# Replacements in a minibinder against a carrier domain-containing protein

The target is a carrier domain-containing protein from a Verrucomicrobiota bacterium.

Target sequence: MPTELTDEQIKKVNHEFRRCREGTAEAIINLRRTGDTALIPEILRGIVWRYVRPEAREQVEKASLETPLSALGMDSLMMLEVVLDVQDALDVTVEDAELRRVKTFNDVSELLMQRFTEIHQAA

Starting binder: MTAEELERLFEELLERYPGTEAGRKVRRIYRHFERQRRRRGLSPRSRRSFRRNLEIVARHFGAQLQ

Here is the predicted structure of the unmutated complex.
Amino acid sequence: MPTELTDEQIKKVNHEFRRCREGTAEAIINLRRTGDTALIPEILRGIVWRYVRPEAREQVEKASLETPLSALGMDSLMMLEVVLDVQDALDVTVEDAELRRVKTFNDVSELLMQRFTEIHQAA
Amino acid sequence: MTAEELERLFEELLERYPGTEAGRKVRRIYRHFERQRRRRGLSPRSRRSFRRNLEIVARHFGAQLQ
């Protein structure tokens, strides 16, 4: 489904995700335009980058996909905020039980790619 | 907790903490709650998840859930 984004929608994404890693808002806009789920891992990384302590940001940029999110010093509120941002960015819902079973960037990314496809591309 | 009871809890918290950081987090969670209710309805699992999200906010900011 091609999606033409209005200037207001673009402004909203740029504002809402302004504190994420550089390029995150652009990746979200590109995901909404194209449906290219290959963008989701970098969107996730950019959102996580926002919520970790500043001293962990380089670690987030360099983390392998097998890195557990818990290893980055995230507490429950940080994780909640990541989930809310991800759900807004991807326009998906993710169940709490599914999130408790996933541990690494790769696990979360795959869950999100699957959910995005089910919600937006299964029709 | 029923969906109606949970909605009343959201509304009470938003009224109690309208301009605080805790209130902003609650409002954000409430927006997700209403969107899911409208699109898919709220399963018992989803309702527990939203309640748990409010508990996370309350613990962090010292807000009262009752």
């Amino acid at each position: 489904m091609p999606t033409e984004l209005t200037d207001e929608q673009i402004k909203k994404v740029n504002h809402e995700f302004r504190r994420c890693r550089e390029g995150t808002a652009e990746a979200i806009i590109n995901l909404r335009r194209t449906g290219d789920t290959a963008l989701i891992p970098e969107i996730l990384r950019g959102i996580v980058w926002r919520y970790v302590r500043p001293e962990a940001r380089e670690q987030v940029e360099k983390a392998s996909l097998e890195t557990p999110l818990s290893a980055l010093g995230m507490d429950s509120l940080m994780m909640l905020e990541v989930v809310l941002d991800v759900q807004d960015a991807l326009d998906v819902t993710v169940e709490d039980a599914e999130l408790r079973r996933v541990k690494t960037f790769n696990d979360v990314s795959e869950l999100l790619m699957q959910r995005f496809t089910e919600i937006h591309q299964a029709a | 907790m029923t969906a109606e009871e949970l909605e009343r809890l959201f509304e009470e918290l938003l009224e109690r903490y309208p301009g605080t950081e805790a209130g902003r987090k609650v409002r954000r969670i409430y927006r997700h709650f209403e969107r899911q209710r409208r699109r898919r309805g709220l399963s018992p699992r989803s309702r527990r998840s939203f309640r748990r999200n409010l508990e996370i906010v309350a613990r962090h900011f010292g807000a009262q859930l009752q």

Nothing here is measured; all structures and effects on binding are computed.

## Trial 1: lysine 25 to proline, arginine 31 to leucine, arginine 39 to histidine, histidine 60 to aspartate

In the starting binder, the current lead, Lys25 and Arg39 form salt bridges with target Glu81 and Asp91. Binder His60 rests on target Leu77, while Arg31 has no steady partner. The variant is predicted to perform far worse. It cannot be placed reliably on the target, perhaps because proline disrupts helix 2 and the binder loses positive charge facing an acidic surface.

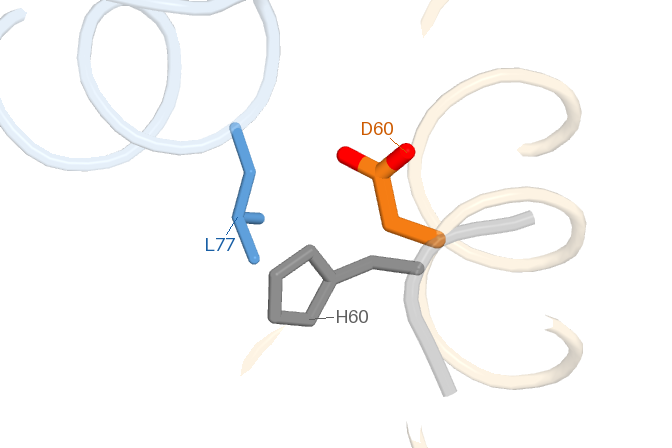
Histidine 60 to aspartate beside target Leu77, with the old side chain gray, the new orange and the target blue. Each close-up shows one of several predicted models, with close polar atoms joined by dashes; a bond that most other predictions lack is treated as absent in the text.

## Trial 2: lysine 25 to leucine, arginine 28 to alanine, arginine 40 to isoleucine, arginine 52 to asparagine

Binder Lys25 pairs with target Glu81, Arg28 with target Asp85 and Asp88, and Arg52 with target Asp96; Arg40 is peripheral. After these replacements, predicted affinity is lower. Leu25 and Ala28 keep some packing, but those salt bridges vanish, a likely cause.

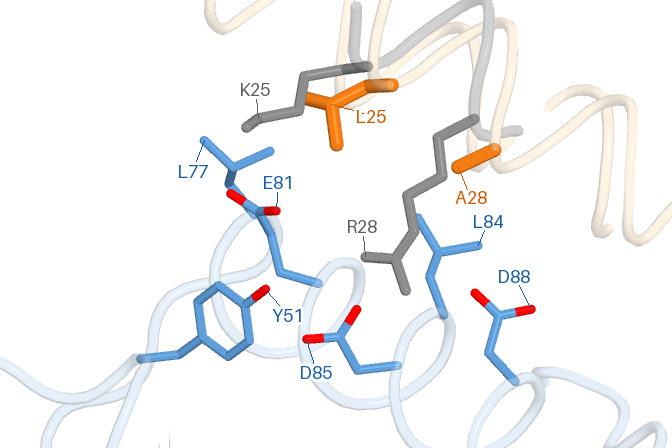
Arginine 28 to alanine and lysine 25 to leucine near target Glu81, Leu84, Asp85 and Asp88.

## Trial 3: leucine 13 to lysine, arginine 35 to lysine, arginine 40 to histidine, arginine 45 to serine

Binder Arg35 pairs with target Asp88, Arg40 and Arg45 graze the target, and Leu13 makes no steady contact. This combination greatly hinders predicted binding. Lys35 keeps the bridge, so the contacts offer little explanation. A charge at position 13 may unsettle the binder's fold.

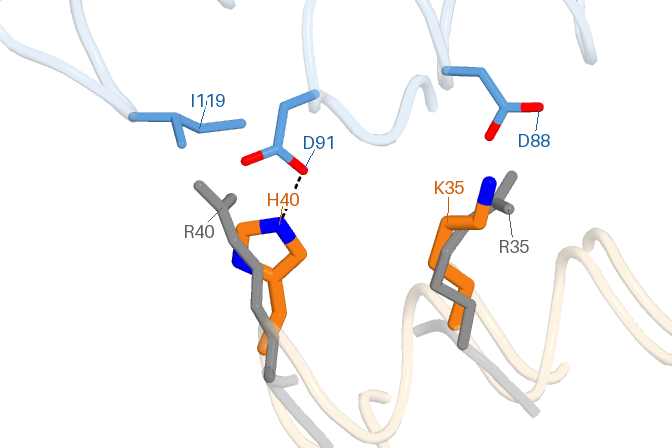
Arginine 40 to histidine and arginine 35 to lysine near target Asp88, Asp91 and Ile119, with the old binder overlaid on the new pose.

## Trial 4: arginine 40 to histidine

Binder Arg40 brushes target Thr93 and Ile119. The computed verdict on this replacement is inconsequential. His40 has no steady partner, suggesting that those contacts matter little.

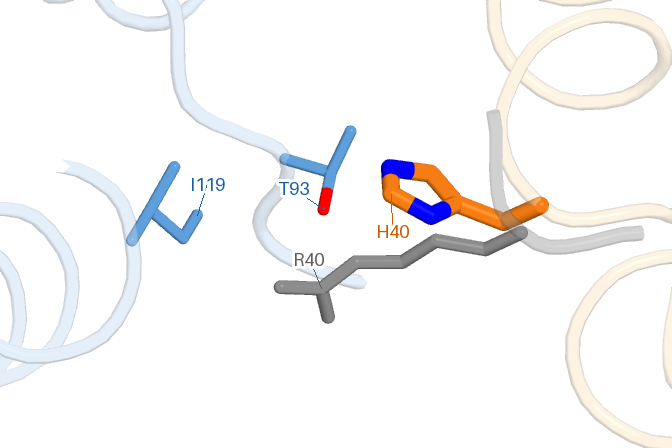
Arginine 40 to histidine near target Thr93 and Ile119.

## Trial 5: arginine 35 to glutamine, arginine 39 to leucine, arginine 52 to histidine, histidine 60 to asparagine

The three arginines pair with target Asp88, Asp91 and Asp96, and binder His60 meets target Leu77. Relative to the current lead, the variant is predicted to be a much poorer binder. Gln35 hydrogen-bonds to target Asp91 and Thr93, and Asn60 keeps the packing, but this probably cannot offset three lost salt bridges.

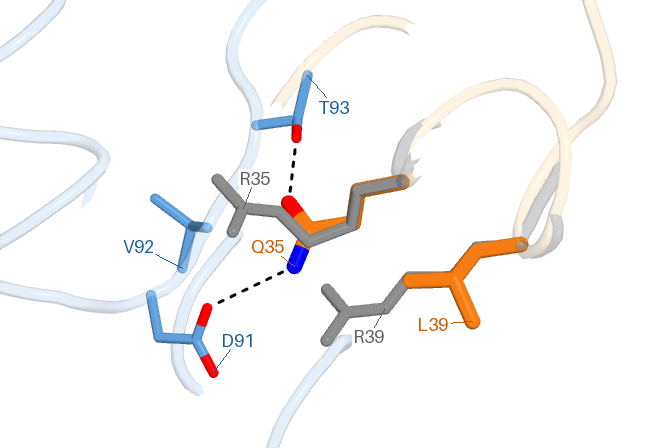
Arginine 35 to glutamine and arginine 39 to leucine near target Asp91 and Thr93, with the old binder overlaid on the new pose.

## Trial 6: isoleucine 29 to valine

Binder Ile29 lightly touches target Leu80 and Leu84. The valine form is predicted to perform on a par with the current lead. It grazes the same leucines, so a smaller hydrophobic side chain seems sufficient.

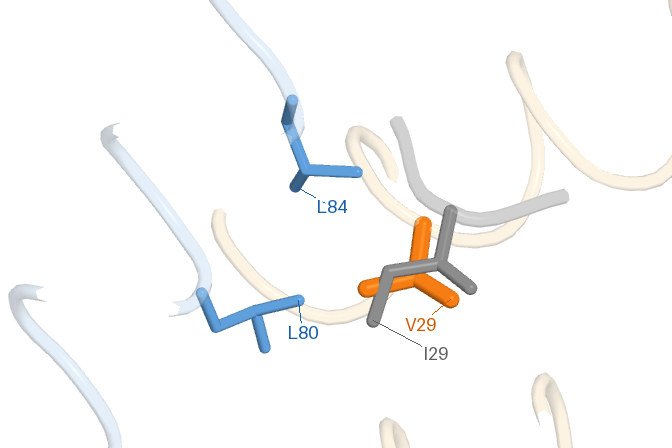
Isoleucine 29 to valine near target Leu80 and Leu84.

## Trial 7: arginine 28 to histidine

Binder Arg28 lies against target Leu84 and bridges to target Asp85 and Asp88. After the replacement, modelled affinity is about the same. His28 keeps the leucine contact and hydrogen-bonds to target Asp88, which may compensate for the lost bridges.

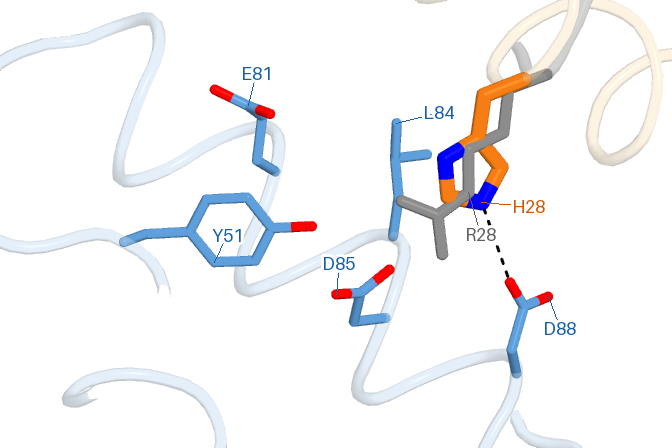
Arginine 28 to histidine near target Leu84, Asp85 and Asp88.

## Trial 8: glutamate 7 to aspartate, glutamine 36 to arginine, arginine 40 to histidine, arginine 45 to serine

Binder Gln36 and Arg40 skim target Thr93, Arg45 skims target Glu95, and Glu7 has no steady partner. Together, the replacements help predicted binding, and all four enter the current lead. Arg36 hydrogen-bonds to target Gln87, rests on target Thr93 and pairs with target Glu95. These contacts could explain the gain, but four simultaneous changes leave the credit unassigned.

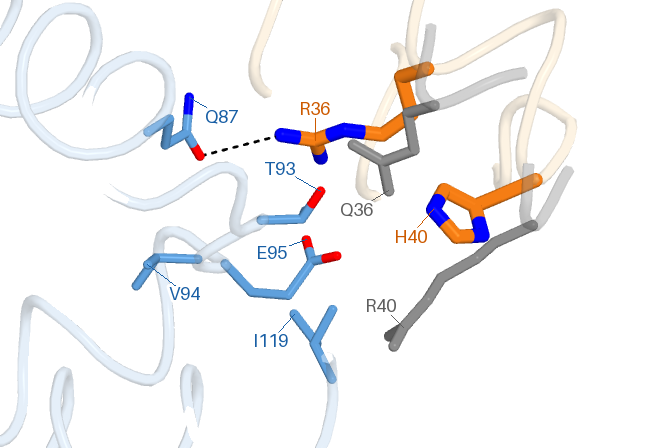
Glutamine 36 to arginine and arginine 40 to histidine near target Gln87, Thr93 and Glu95.

## Trial 9: isoleucine 29 to valine, arginine 35 to asparagine, serine 46 to methionine, arginine 52 to tyrosine

Binder Arg35 and Arg52 pair with target Asp88 and Asp96, while Ile29 and Ser46 make glancing contacts. The computed verdict is strongly detrimental. Met46 and Tyr52 lie against target Glu95 and Asp96, but both bridges disappear, as does that of binder Arg36. Neutral bulk probably substitutes poorly for charge pairing.

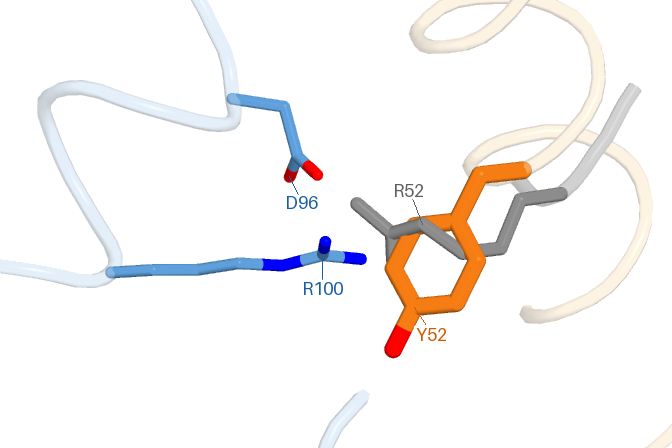
Arginine 52 to tyrosine near target Asp96 and Arg100.

## Trial 10: lysine 25 to histidine

Binder Lys25 lies along target Glu81 and forms a salt bridge with it. The replacement makes a poorer predicted binder. His25 hydrogen-bonds to that glutamate and also touches target Leu77. Histidine is mostly uncharged at neutral pH, so charge here appears to outweigh extra contact.

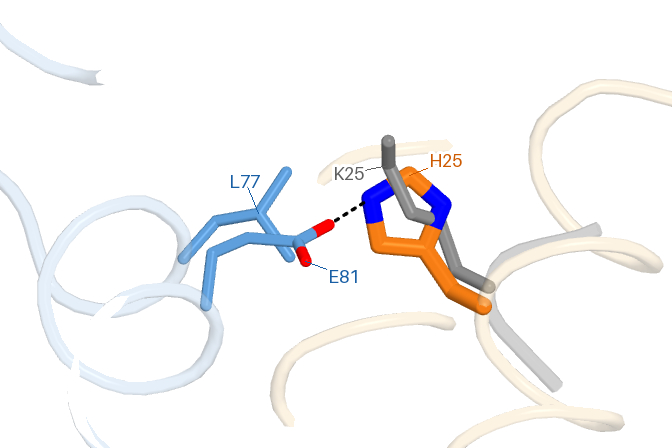
Lysine 25 to histidine near target Leu77 and Glu81.

## Trial 11: arginine 28 to tyrosine, histidine 32 to asparagine, arginine 36 to tryptophan, arginine 52 to lysine

These arginines bridge to target Asp85, Asp88, Glu95 and Asp96, while binder His32 engages target Leu84, Gln87 and Asp88. This form is predicted to perform far worse than the current lead. No dependable bound arrangement emerges; trading two charges for bulky rings may spoil the fit of helix 2.

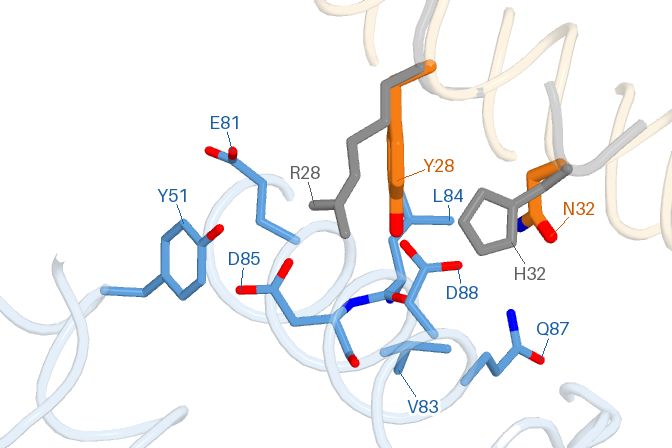
Arginine 28 to tyrosine and histidine 32 to asparagine, overlaid on the earlier pose near target Leu84, Gln87 and Asp88.

## Trial 12: isoleucine 56 to lysine

Binder Ile56, in helix 3, nestles against target Ser76 and Leu77. After the replacement, predicted affinity is lower. Lys56 retains only the serine contact, suggesting that the target's leucine favors a hydrophobic partner here.

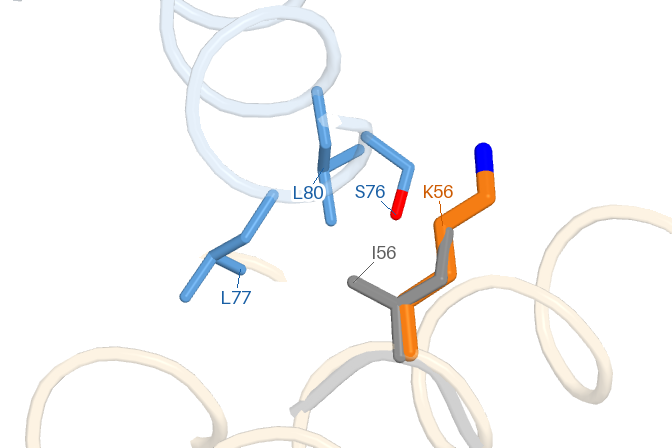
Isoleucine 56 to lysine near target Ser76, Leu77 and Leu80.

## Trial 13: alanine 63 to isoleucine

Binder Ala63 sits in a loop without steady target contact. The replacement helps predicted binding and joins the current lead. Ile63 has no steady partner either, so contacts do not explain the gain; better packing within the binder is one possibility.

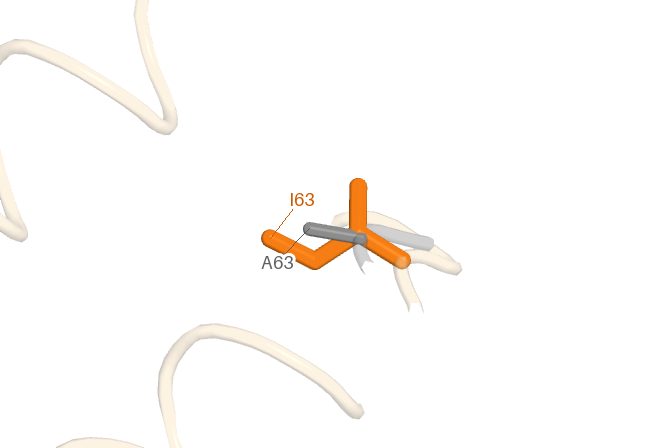
Alanine 63 to isoleucine, with no target residue close enough to draw.

## Trial 14: arginine 35 to lysine

Binder Arg35 pairs with target Asp88. The replacement is computed to be inconsequential. Lys35 pairs with target Asp91 instead, so either positive side chain seems to serve. With the replacements at 40 and 45 also tolerated, Lys13 becomes the likeliest culprit in trial 3.

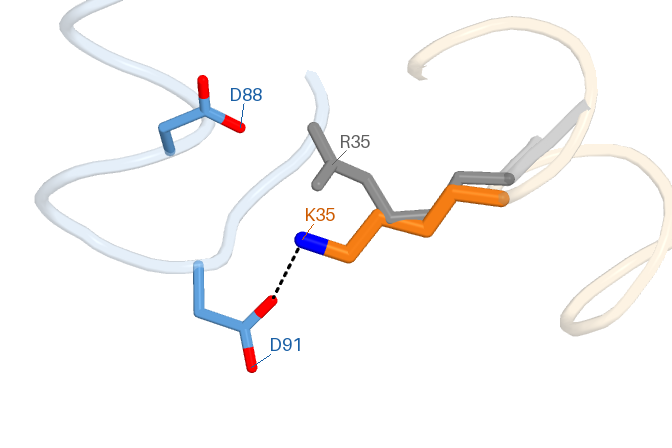
Arginine 35 to lysine near target Asp88 and Asp91.

## Trial 15: alanine 3 to aspartate, asparagine 53 to glutamine, histidine 60 to lysine, isoleucine 63 to arginine

Binder Asn53 and His60 rest on target Leu80 and Leu77; Ala3 and Ile63 lack steady partners. These replacements make a much poorer predicted binder. Both leucine contacts survive, and Lys60 even gains a bridge to target Asp75. Losing Ile63 may contribute, as may the lost contacts of binder Arg28 with target Tyr51 and binder Ile29 with target Leu80.

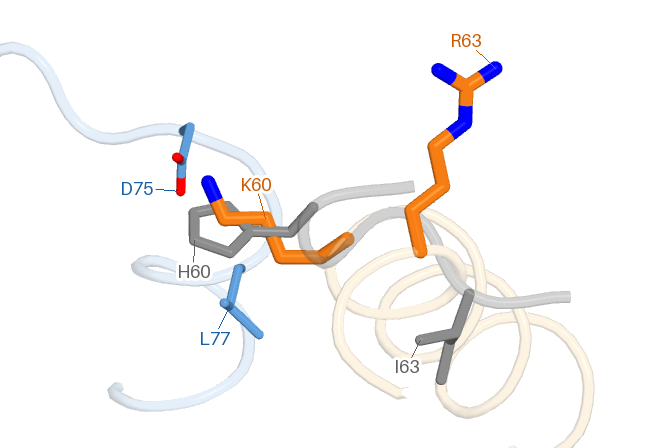
Histidine 60 to lysine and isoleucine 63 to arginine, with target Asp75 and Leu77.

## Trial 16: serine 49 to threonine

Binder Ser49, in helix 3, hydrogen-bonds to target Asp96. The threonine form is predicted to roughly match the current lead. Thr49 packs against that aspartate instead, apparently an even trade.

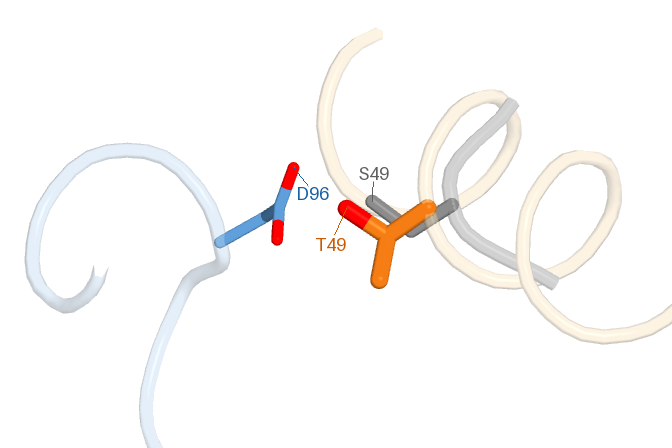
Serine 49 to threonine near target Asp96.

## Trial 17: lysine 25 to arginine, serine 46 to methionine, arginine 52 to alanine, valine 57 to isoleucine

Binder Lys25 and Arg52 pair with target Glu81 and Asp96, while Ser46 and Val57 hardly reach the target. After these replacements, predicted affinity is much lower. Arg25 keeps its bridge, and Met46 and Ile57 add packing. However, target Asp96 loses its bonds to both binder Arg52 and Ser49, a plausible cause.

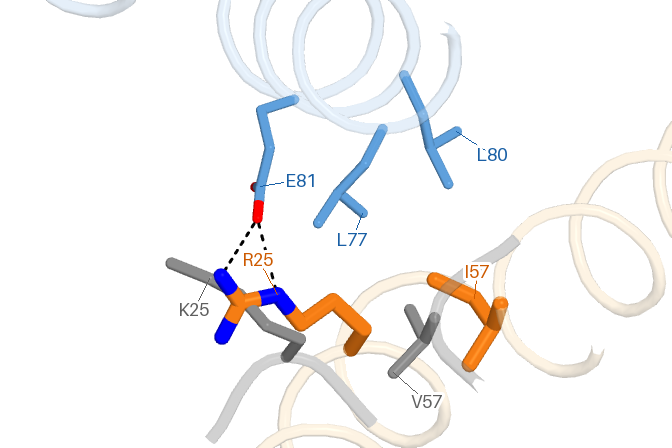
Lysine 25 to arginine and valine 57 to isoleucine near target Leu77, Leu80 and Glu81.

## Trial 18: arginine 36 to glutamine

In the current lead, Arg36 hydrogen-bonds to target Gln87 and rests on target Thr93. Restoring glutamine is predicted to be binding-neutral. Gln36 merely brushes the threonine, which casts doubt on Arg36 as the sole source of the gain in trial 8.

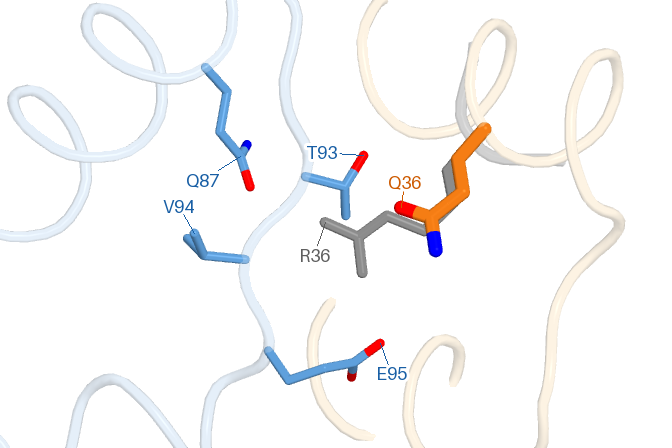
Arginine 36 to glutamine near target Gln87, Thr93 and Glu95.

## The final design and what the target wants

The best design carries glutamate 7 to aspartate, glutamine 36 to arginine, arginine 40 to histidine, arginine 45 to serine and alanine 63 to isoleucine. It is predicted to bind better than the start, with a confidently modelled interface.

Final binder: MTAEELDRLFEELLERYPGTEAGRKVRRIYRHFERRRRRHGLSPSSRRSFRRNLEIVARHFGIQLQ

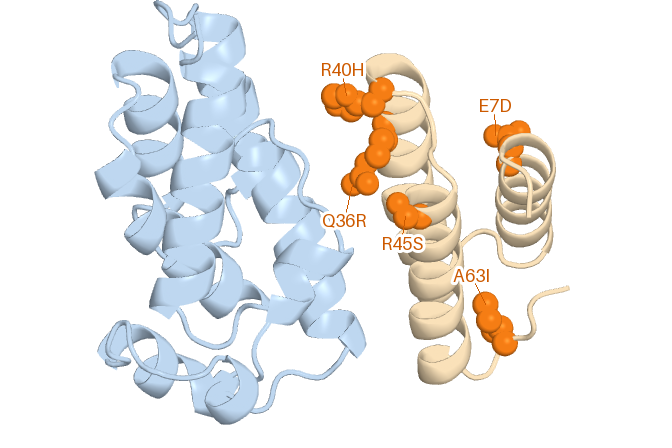
The final complex, with the target pale blue, the binder pale orange and the changed side chains as orange spheres.

The predictions favor positive side chains facing the target's acids: binder Lys25, Arg35, Arg39 and Arg52 opposite target Glu81, Asp88, Asp91 and Asp96. Lysine also serves at 35, and the case for 39 and 52 rests on combined replacements. Binder positions 28 and 32 appear to suit side chains that both cover target Leu84 and bond to nearby acids, with arginine or histidine acceptable at 28.

The predictions also favor covering target Leu77 and Leu80 with binder Ile29, Asn53, Ile56, His60 and Phe61, keeping 56 hydrophobic. Away from the interface, they prefer isoleucine to alanine at 63. They disfavor removing several salt bridges at once and, less certainly, placing proline or bulky rings on the contact face of helix 2 or a charge at position 13.